# Designing a nanobody against a DUF488 domain-containing protein

A protein surface that mixes greasy side chains with charged ones asks two things of a binder: it must cover the hydrophobic groups closely, and it must offer partners to any polar groups that it shields from water. The largely helical site considered here, on a DUF488 domain-containing protein, posed that problem to a 117-residue nanobody (VHH).

Target sequence: MFLYTLQLAKYRWLSDTRAFLLDTTVKTGNPLFAPSWELVTGIKSKTLTEDEYTAGYYTLMRKSFVDHTPEWLALFSHPVVVLGCYCPAGNFCHRHLLTDILEKIAIQERFHFVRGGEITSKEQLDSLIEFWNKEFE

Starting nanobody: QVQLVESGGGLVQPGGSLRLSCAASRSISSFIYIGWYRQAPGKERESVASHLRGGRANYADSVKGRFTISRDNAKNTVYLQMNSLKPEDTAVYYCTTVLYGSTSSSWGQGTQVTVSS

The predicted pose of the binder on its target:
Amino acid sequence: MFLYTLQLAKYRWLSDTRAFLLDTTVKTGNPLFAPSWELVTGIKSKTLTEDEYTAGYYTLMRKSFVDHTPEWLALFSHPVVVLGCYCPAGNFCHRHLLTDILEKIAIQERFHFVRGGEITSKEQLDSLIEFWNKEFE
Amino acid sequence: QVQLVESGGGLVQPGGSLRLSCAASRSISSFIYIGWYRQAPGKERESVASHLRGGRANYADSVKGRFTISRDNAKNTVYLQMNSLKPEDTAVYYCTTVLYGSTSSSWGQGTQVTVSS
């Protein structure tokens, strides 16, 4: 699996590509991978530090994985996955924490995994599409 | 592909025991994940017990200390031992697995467990 991150506002860039967009937001996303409202509220109101948010998100994701293991493992069936969240590129965001979790799972289960990084421009994406077409054809 | 067939369900009184079996069409030594799920009428399917490669067993809080997942590699069979059964354990029970080198899960058709009060 080649894994990337993207600011979700740019989701239309992925139209007609082989990329599987995973929306990780609380409101519209897949709840298996989304943070809780308590985590979102806490970080926004500064009643949680980034470290406390990280610990809370990992606890939430451990329970999600245990309760929904088949759905988590099914992500690795996609050759190209893009994690979407509304946070700007370079900012603290759970999509980067989820990347770390998926990498750990891939190492433990010996799945092919490549950390592709954040997609920040359409020009970068066009180069990635060319790369994906060569890699998977 | 693996085919899974559950058996051992039935009607039992509260406080009774049942052992569910999940017979596999392939060697269970190649499974990276084995899970037991249940679905009661009008409820969502929930994880009951699971075993990820590396010897870790996980249990729902509602069944901890009462249920035990196990396997017999020689018989290609996974088990769920259910003790001290309660009316709230009434459900269709499904086994599921993921093979080593696969990301696709396989599911059985399920077996009914009914605990009458």

All structures and binding outcomes were computed by a predictive model, and none was measured in the lab. Residues are numbered sequentially along each chain, not by an antibody scheme. Each candidate was made from the current lead, initially the starting nanobody, which the model could not place on the target with confidence.

## 1. Y100F

The predicted affinity conferred by Y100F roughly equalled that of the current lead, and the change was not kept. It removed the hydroxyl from the binder's Tyr100 in CDR3 while preserving the ring. Neither version had a reliable pose, so the role of that hydroxyl remained unknown.

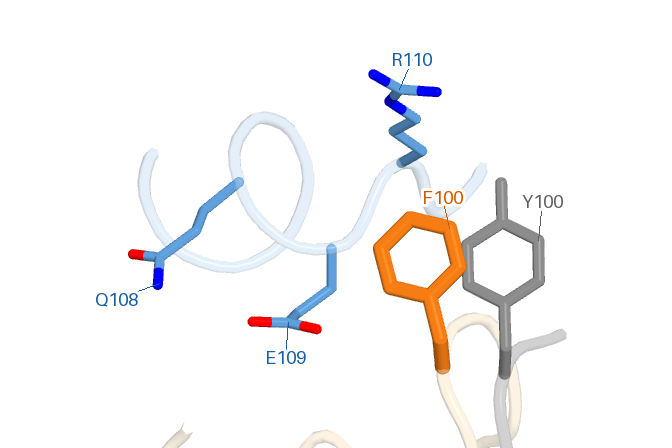
Y100F with target Gln108, Glu109 and Arg110; in close-ups the old side chain is gray, the new one orange and the target's residues blue. Here and below, any dashes link polar atoms that lie close in one sampled model; a bond that most other predictions lack is treated as absent in the text.

## 2. S105M

Note on S105M: predicted binding went down. A small polar serine in CDR3 became a long, flexible, hydrophobic methionine. The placement stayed uncertain, leaving no contacts to explain the drop, and Ser105 was retained.

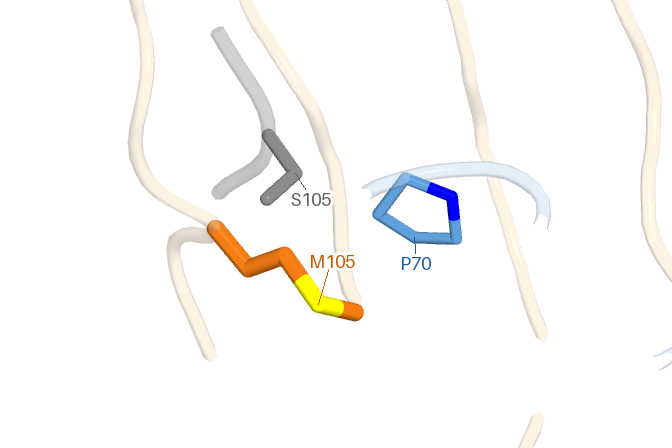
S105M with target Pro70.

## 3. Y33E+Y100L

Relative to the current lead, Y33E+Y100L made the modelled interaction weaker. The binder lost two aromatic rings, one to a carboxylate in CDR1 and one to a leucine in CDR3. No dependable pose emerged and the two effects could not be separated. Both tyrosines stayed.

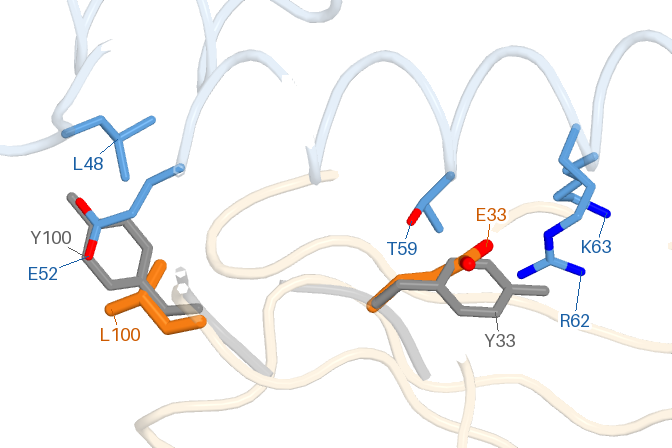
Y33E+Y100L with target Leu48, Glu52, Thr59, Arg62 and Lys63, the old binder laid onto the new pose.

## 4. N58K

With N58K, predicted affinity trailed that of the current lead. Lysine replaced a neutral amide in CDR2 with a positive charge. That can suit a surface bearing acids, but the model found no convincing arrangement of the two proteins, and the change was dropped.

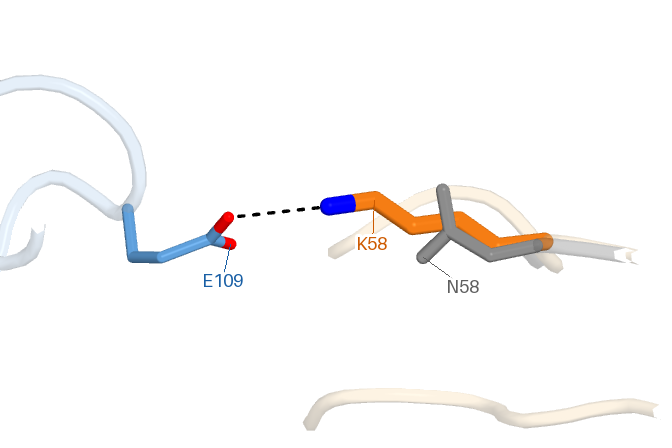
N58K with target Glu109, the old binder laid onto the new pose.

## 5. L52P

Note on L52P: computed binding fell, so Leu52 was kept. Proline restricts the backbone, removes an amide hydrogen and has less hydrophobic reach than leucine. Any of these might have disadvantaged CDR2, although the pose was too uncertain to tell.

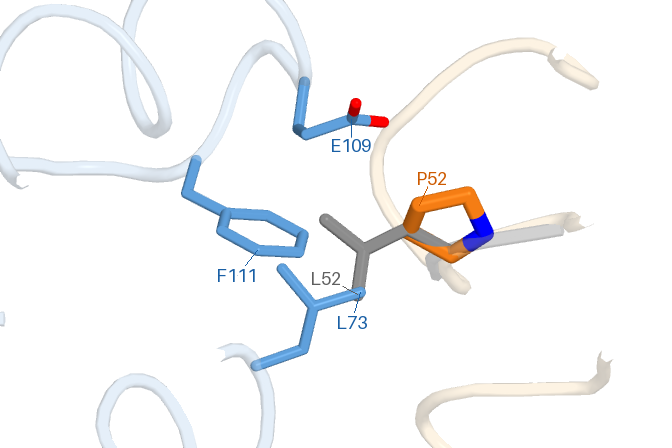
L52P with target Leu73, Glu109 and Phe111, the old binder laid onto the new pose.

## 6. V98Q

Against the current lead, V98Q weakened the predicted interaction and was set aside. A compact hydrophobic residue in CDR3 became a longer polar one. Burying an amide without partners is costly, but with no settled pose this was only a possible explanation.

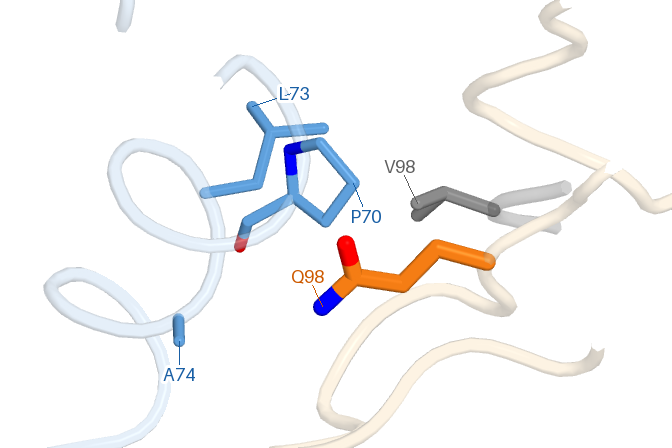
V98Q with target Pro70, Leu73 and Ala74.

## 7. Y33S+R53A

The affinity expected from Y33S+R53A fell short of the current lead's. Both changes shortened large binder side chains, taking a ring from CDR1 and a positive charge from CDR2. The complex remained ill-defined, neither change could be blamed individually, and both were discarded.

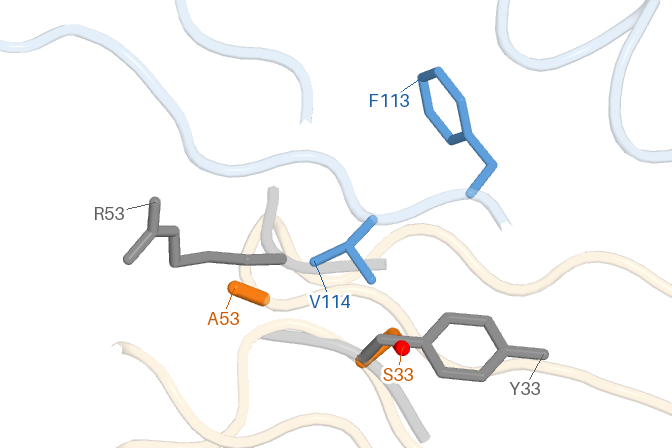
Y33S+R53A with target Phe113 and Val114, the old binder laid onto the new pose.

## 8. R53Y+N58R

Note on R53Y+N58R: predicted binding declined. The pair moved an arginine along CDR2 from position 53 to 58 and left a tyrosine in its place. Preserving net charge was therefore not enough, though no trustworthy contacts showed why. The lead was unchanged.

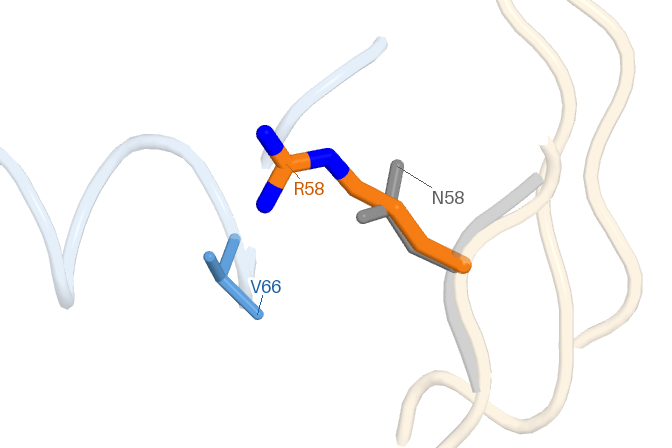
N58R with target Val66, the old binder laid onto the new pose.

## 9. I32F+Y33N

Compared with the current lead, I32F+Y33N gave a weaker modelled interaction and was not adopted. CDR1 gained a ring at position 32 and lost one at 33, again without a credible pose. All three candidates that replaced the binder's Tyr33 had fared worse, suggesting that it mattered, but each carried a second change.

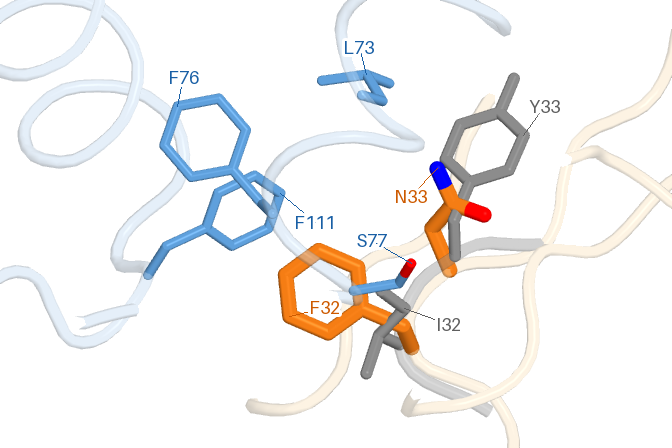
I32F+Y33N with target Leu73, Phe76, Ser77 and Phe111, the old binder laid onto the new pose.

## 10. S105L

The predicted affinity conferred by S105L was about level with the current lead's, and serine stayed. Leucine was tolerated at this CDR3 position where methionine had not been, so hydrophobicity alone could not account for both results. The unresolved pose offered no further explanation.

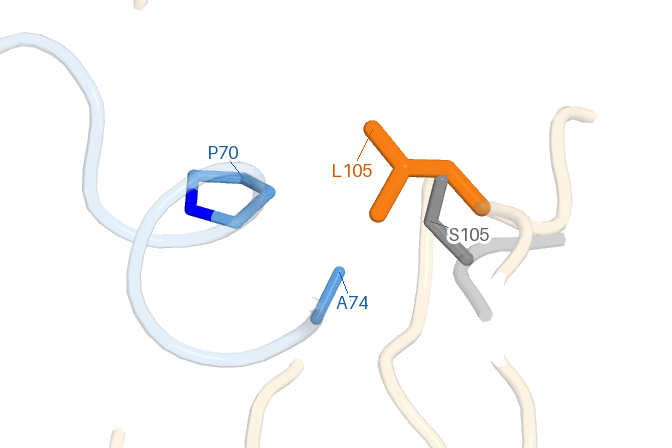
S105L with target Pro70 and Ala74.

## 11. N58Y+T96W

Note on N58Y+T96W: computed binding dropped, and neither change was kept. They added bulky rings to CDR2 and the base of CDR3 without settling the nanobody on the target. Lysine, arginine and tyrosine at binder position 58 had now all appeared in poorer candidates, with only lysine tested alone.

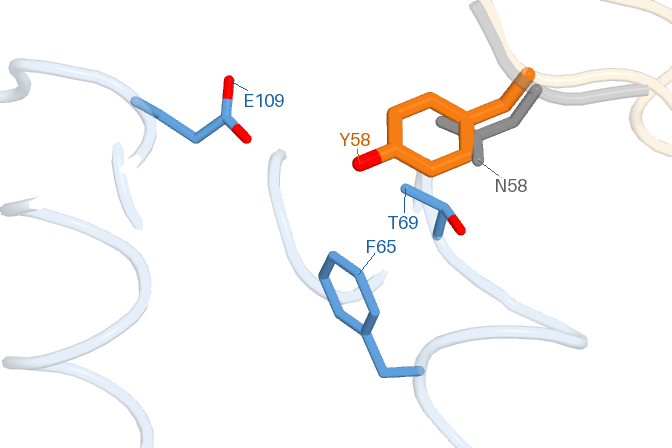
N58Y with target Phe65, Thr69 and Glu109, the old binder laid onto the new pose.

## 12. R53Y

Relative to the current lead, R53Y made the predicted interaction weaker and was rejected. This isolated one half of candidate 8: exchanging the CDR2 arginine for a neutral aromatic residue was unfavorable by itself. No reliable contacts were available to show what was lost.

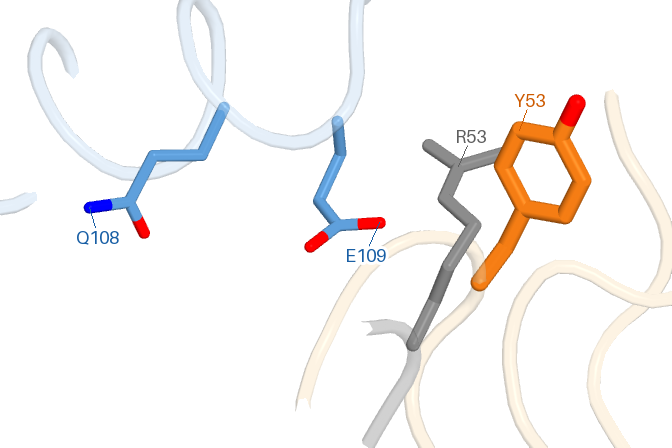
R53Y with target Gln108 and Glu109.

## 13. R53H

The modelled affinity with R53H also trailed that of the current lead, so Arg53 remained. Histidine is shorter than arginine and mostly uncharged at neutral pH. Together with the alanine and tyrosine candidates, this suggested that the binder benefited from arginine's reach or charge here, though the pose was still undetermined.

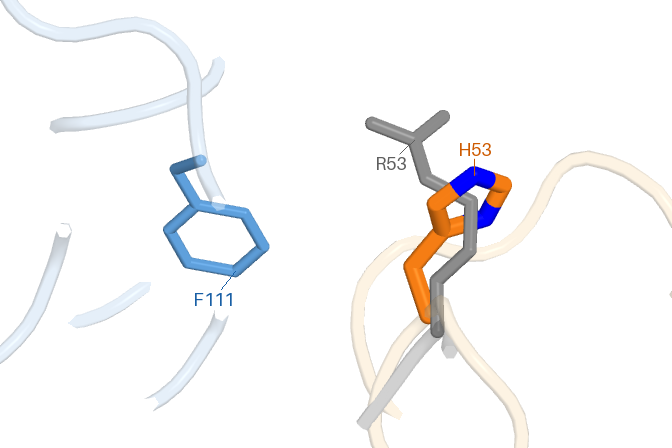
R53H with target Phe111, the old binder laid onto the new pose.

## 14. A57I

Note on A57I: predicted binding went up, and this candidate became the current lead. The nanobody could now be placed on the target, yet its Ile57 in CDR2 made no consistent contact there, so direct contacts did not explain the gain. The larger, β-branched side chain may have steadied the neighboring loop.

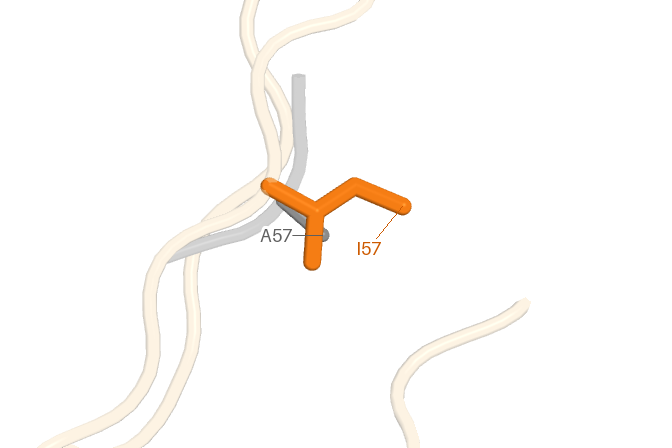
A57I, the old binder laid onto the new pose, with no target residue close enough to be drawn.

## 15. G54S

Relative to the current lead, G54S made the predicted interaction much stronger, and it was carried forward alongside A57I. The binder's Gly54 in CDR2 had only grazed target Glu109. Ser54 packed against that residue and hydrogen-bonded to it through both side chain and backbone. A small hydroxyl is a good partner for a carboxylate, and replacing glycine may also have reduced the loop's flexibility.

Elsewhere, the binder's Arg53 gained hydrogen bonds to the backbone of target Glu109 and Arg110, and its Thr103 settled against target Ser77. Framework Trp107 lost its packing on target Pro70. The new polar network around Glu109 probably outweighed that loss.

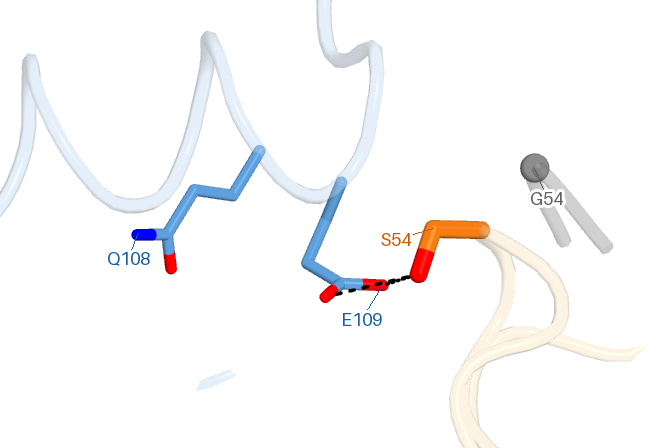
G54S with target Gln108 and Glu109.

## 16. L52F+S104T

The predicted affinity conferred by L52F+S104T exceeded that of the current lead, and both changes were kept. In CDR2, Leu52 had rested against target Leu73 and Glu109. Phe52 retained those contacts and extended to Phe65 and Thr69, its broad ring covering more of the helical surface. In CDR3, Thr104 only brushed target Ala74, as serine had. The contacts pointed to Phe52 as the likelier contributor, but neither change was tested alone.

The rest of the interface adjusted. The binder's Tyr37 gained a hydrogen bond to target Thr69 and lost one to the backbone of Asp67, while its Trp107 returned to Pro70. Arg53 gained packing on target Glu109 but lost its bond to the Arg110 backbone, and Ser54 lost its own backbone bond to Glu109.

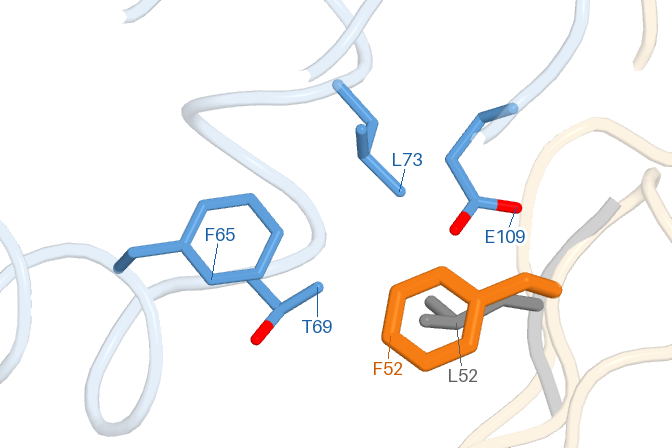
L52F with target Phe65, Thr69, Leu73 and Glu109.

## The resulting design

Candidate 16 was the best overall, combining L52F+G54S+A57I+S104T. Its predicted binding was far better than that of the starting nanobody, and its interface was modelled with confidence.

Final nanobody: QVQLVESGGGLVQPGGSLRLSCAASRSISSFIYIGWYRQAPGKERESVASHFRSGRINYADSVKGRFTISRDNAKNTVYLQMNSLKPEDTAVYYCTTVLYGSTTSSWGQGTQVTVSS

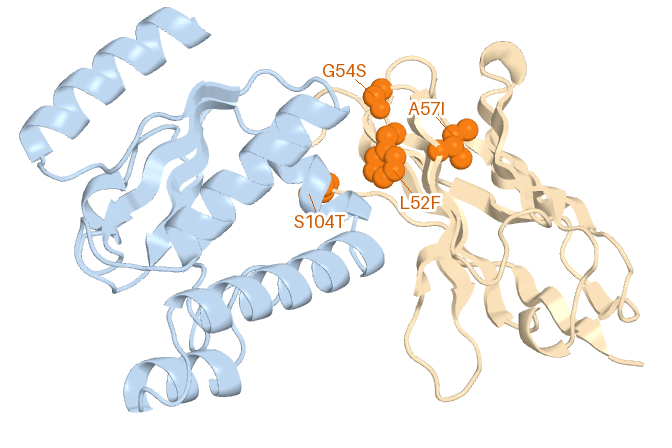
The whole final complex, with the target pale blue, the binder pale orange and the side chains that differ from the start as orange spheres.

## What this target wants from a binder

The predictions favored hydrophobic cover over the target's helical face. Target Leu73 was met by the binder's Ile32, Tyr33 and Phe52, and target Pro70 by Tyr33, Tyr37, Val98, Ser105 and Trp107. This packing suggested keeping aromatic residues at binder positions 33 and 52 and a compact nonpolar one at 98. Framework Tyr37 also hydrogen-bonded to target Thr69 and to the backbone of Val66 and Thr69. In CDR3, the small polar Ser102 and Thr103 met target Ser77.

Around target Glu109, the predictions favored hydrogen-bond donors and positive charge in CDR2. Ser54 supplied a hydroxyl, Arg56 formed a salt bridge, and Arg53 bonded to the target backbone while lying against Phe111. Isoleucine was preferred to alanine at binder position 57, apparently for indirect reasons.

The predictions argued against replacing the binder's Arg53, and against proline at 52, lysine at 58, glutamine at 98 and methionine at 105. Losing Tyr33 was also suspect. These warnings all came from candidates without a reliable pose, so they were less secure. One possible liability went untested: the binder's framework Glu44 sat close to the like-charged Asp67 of the target.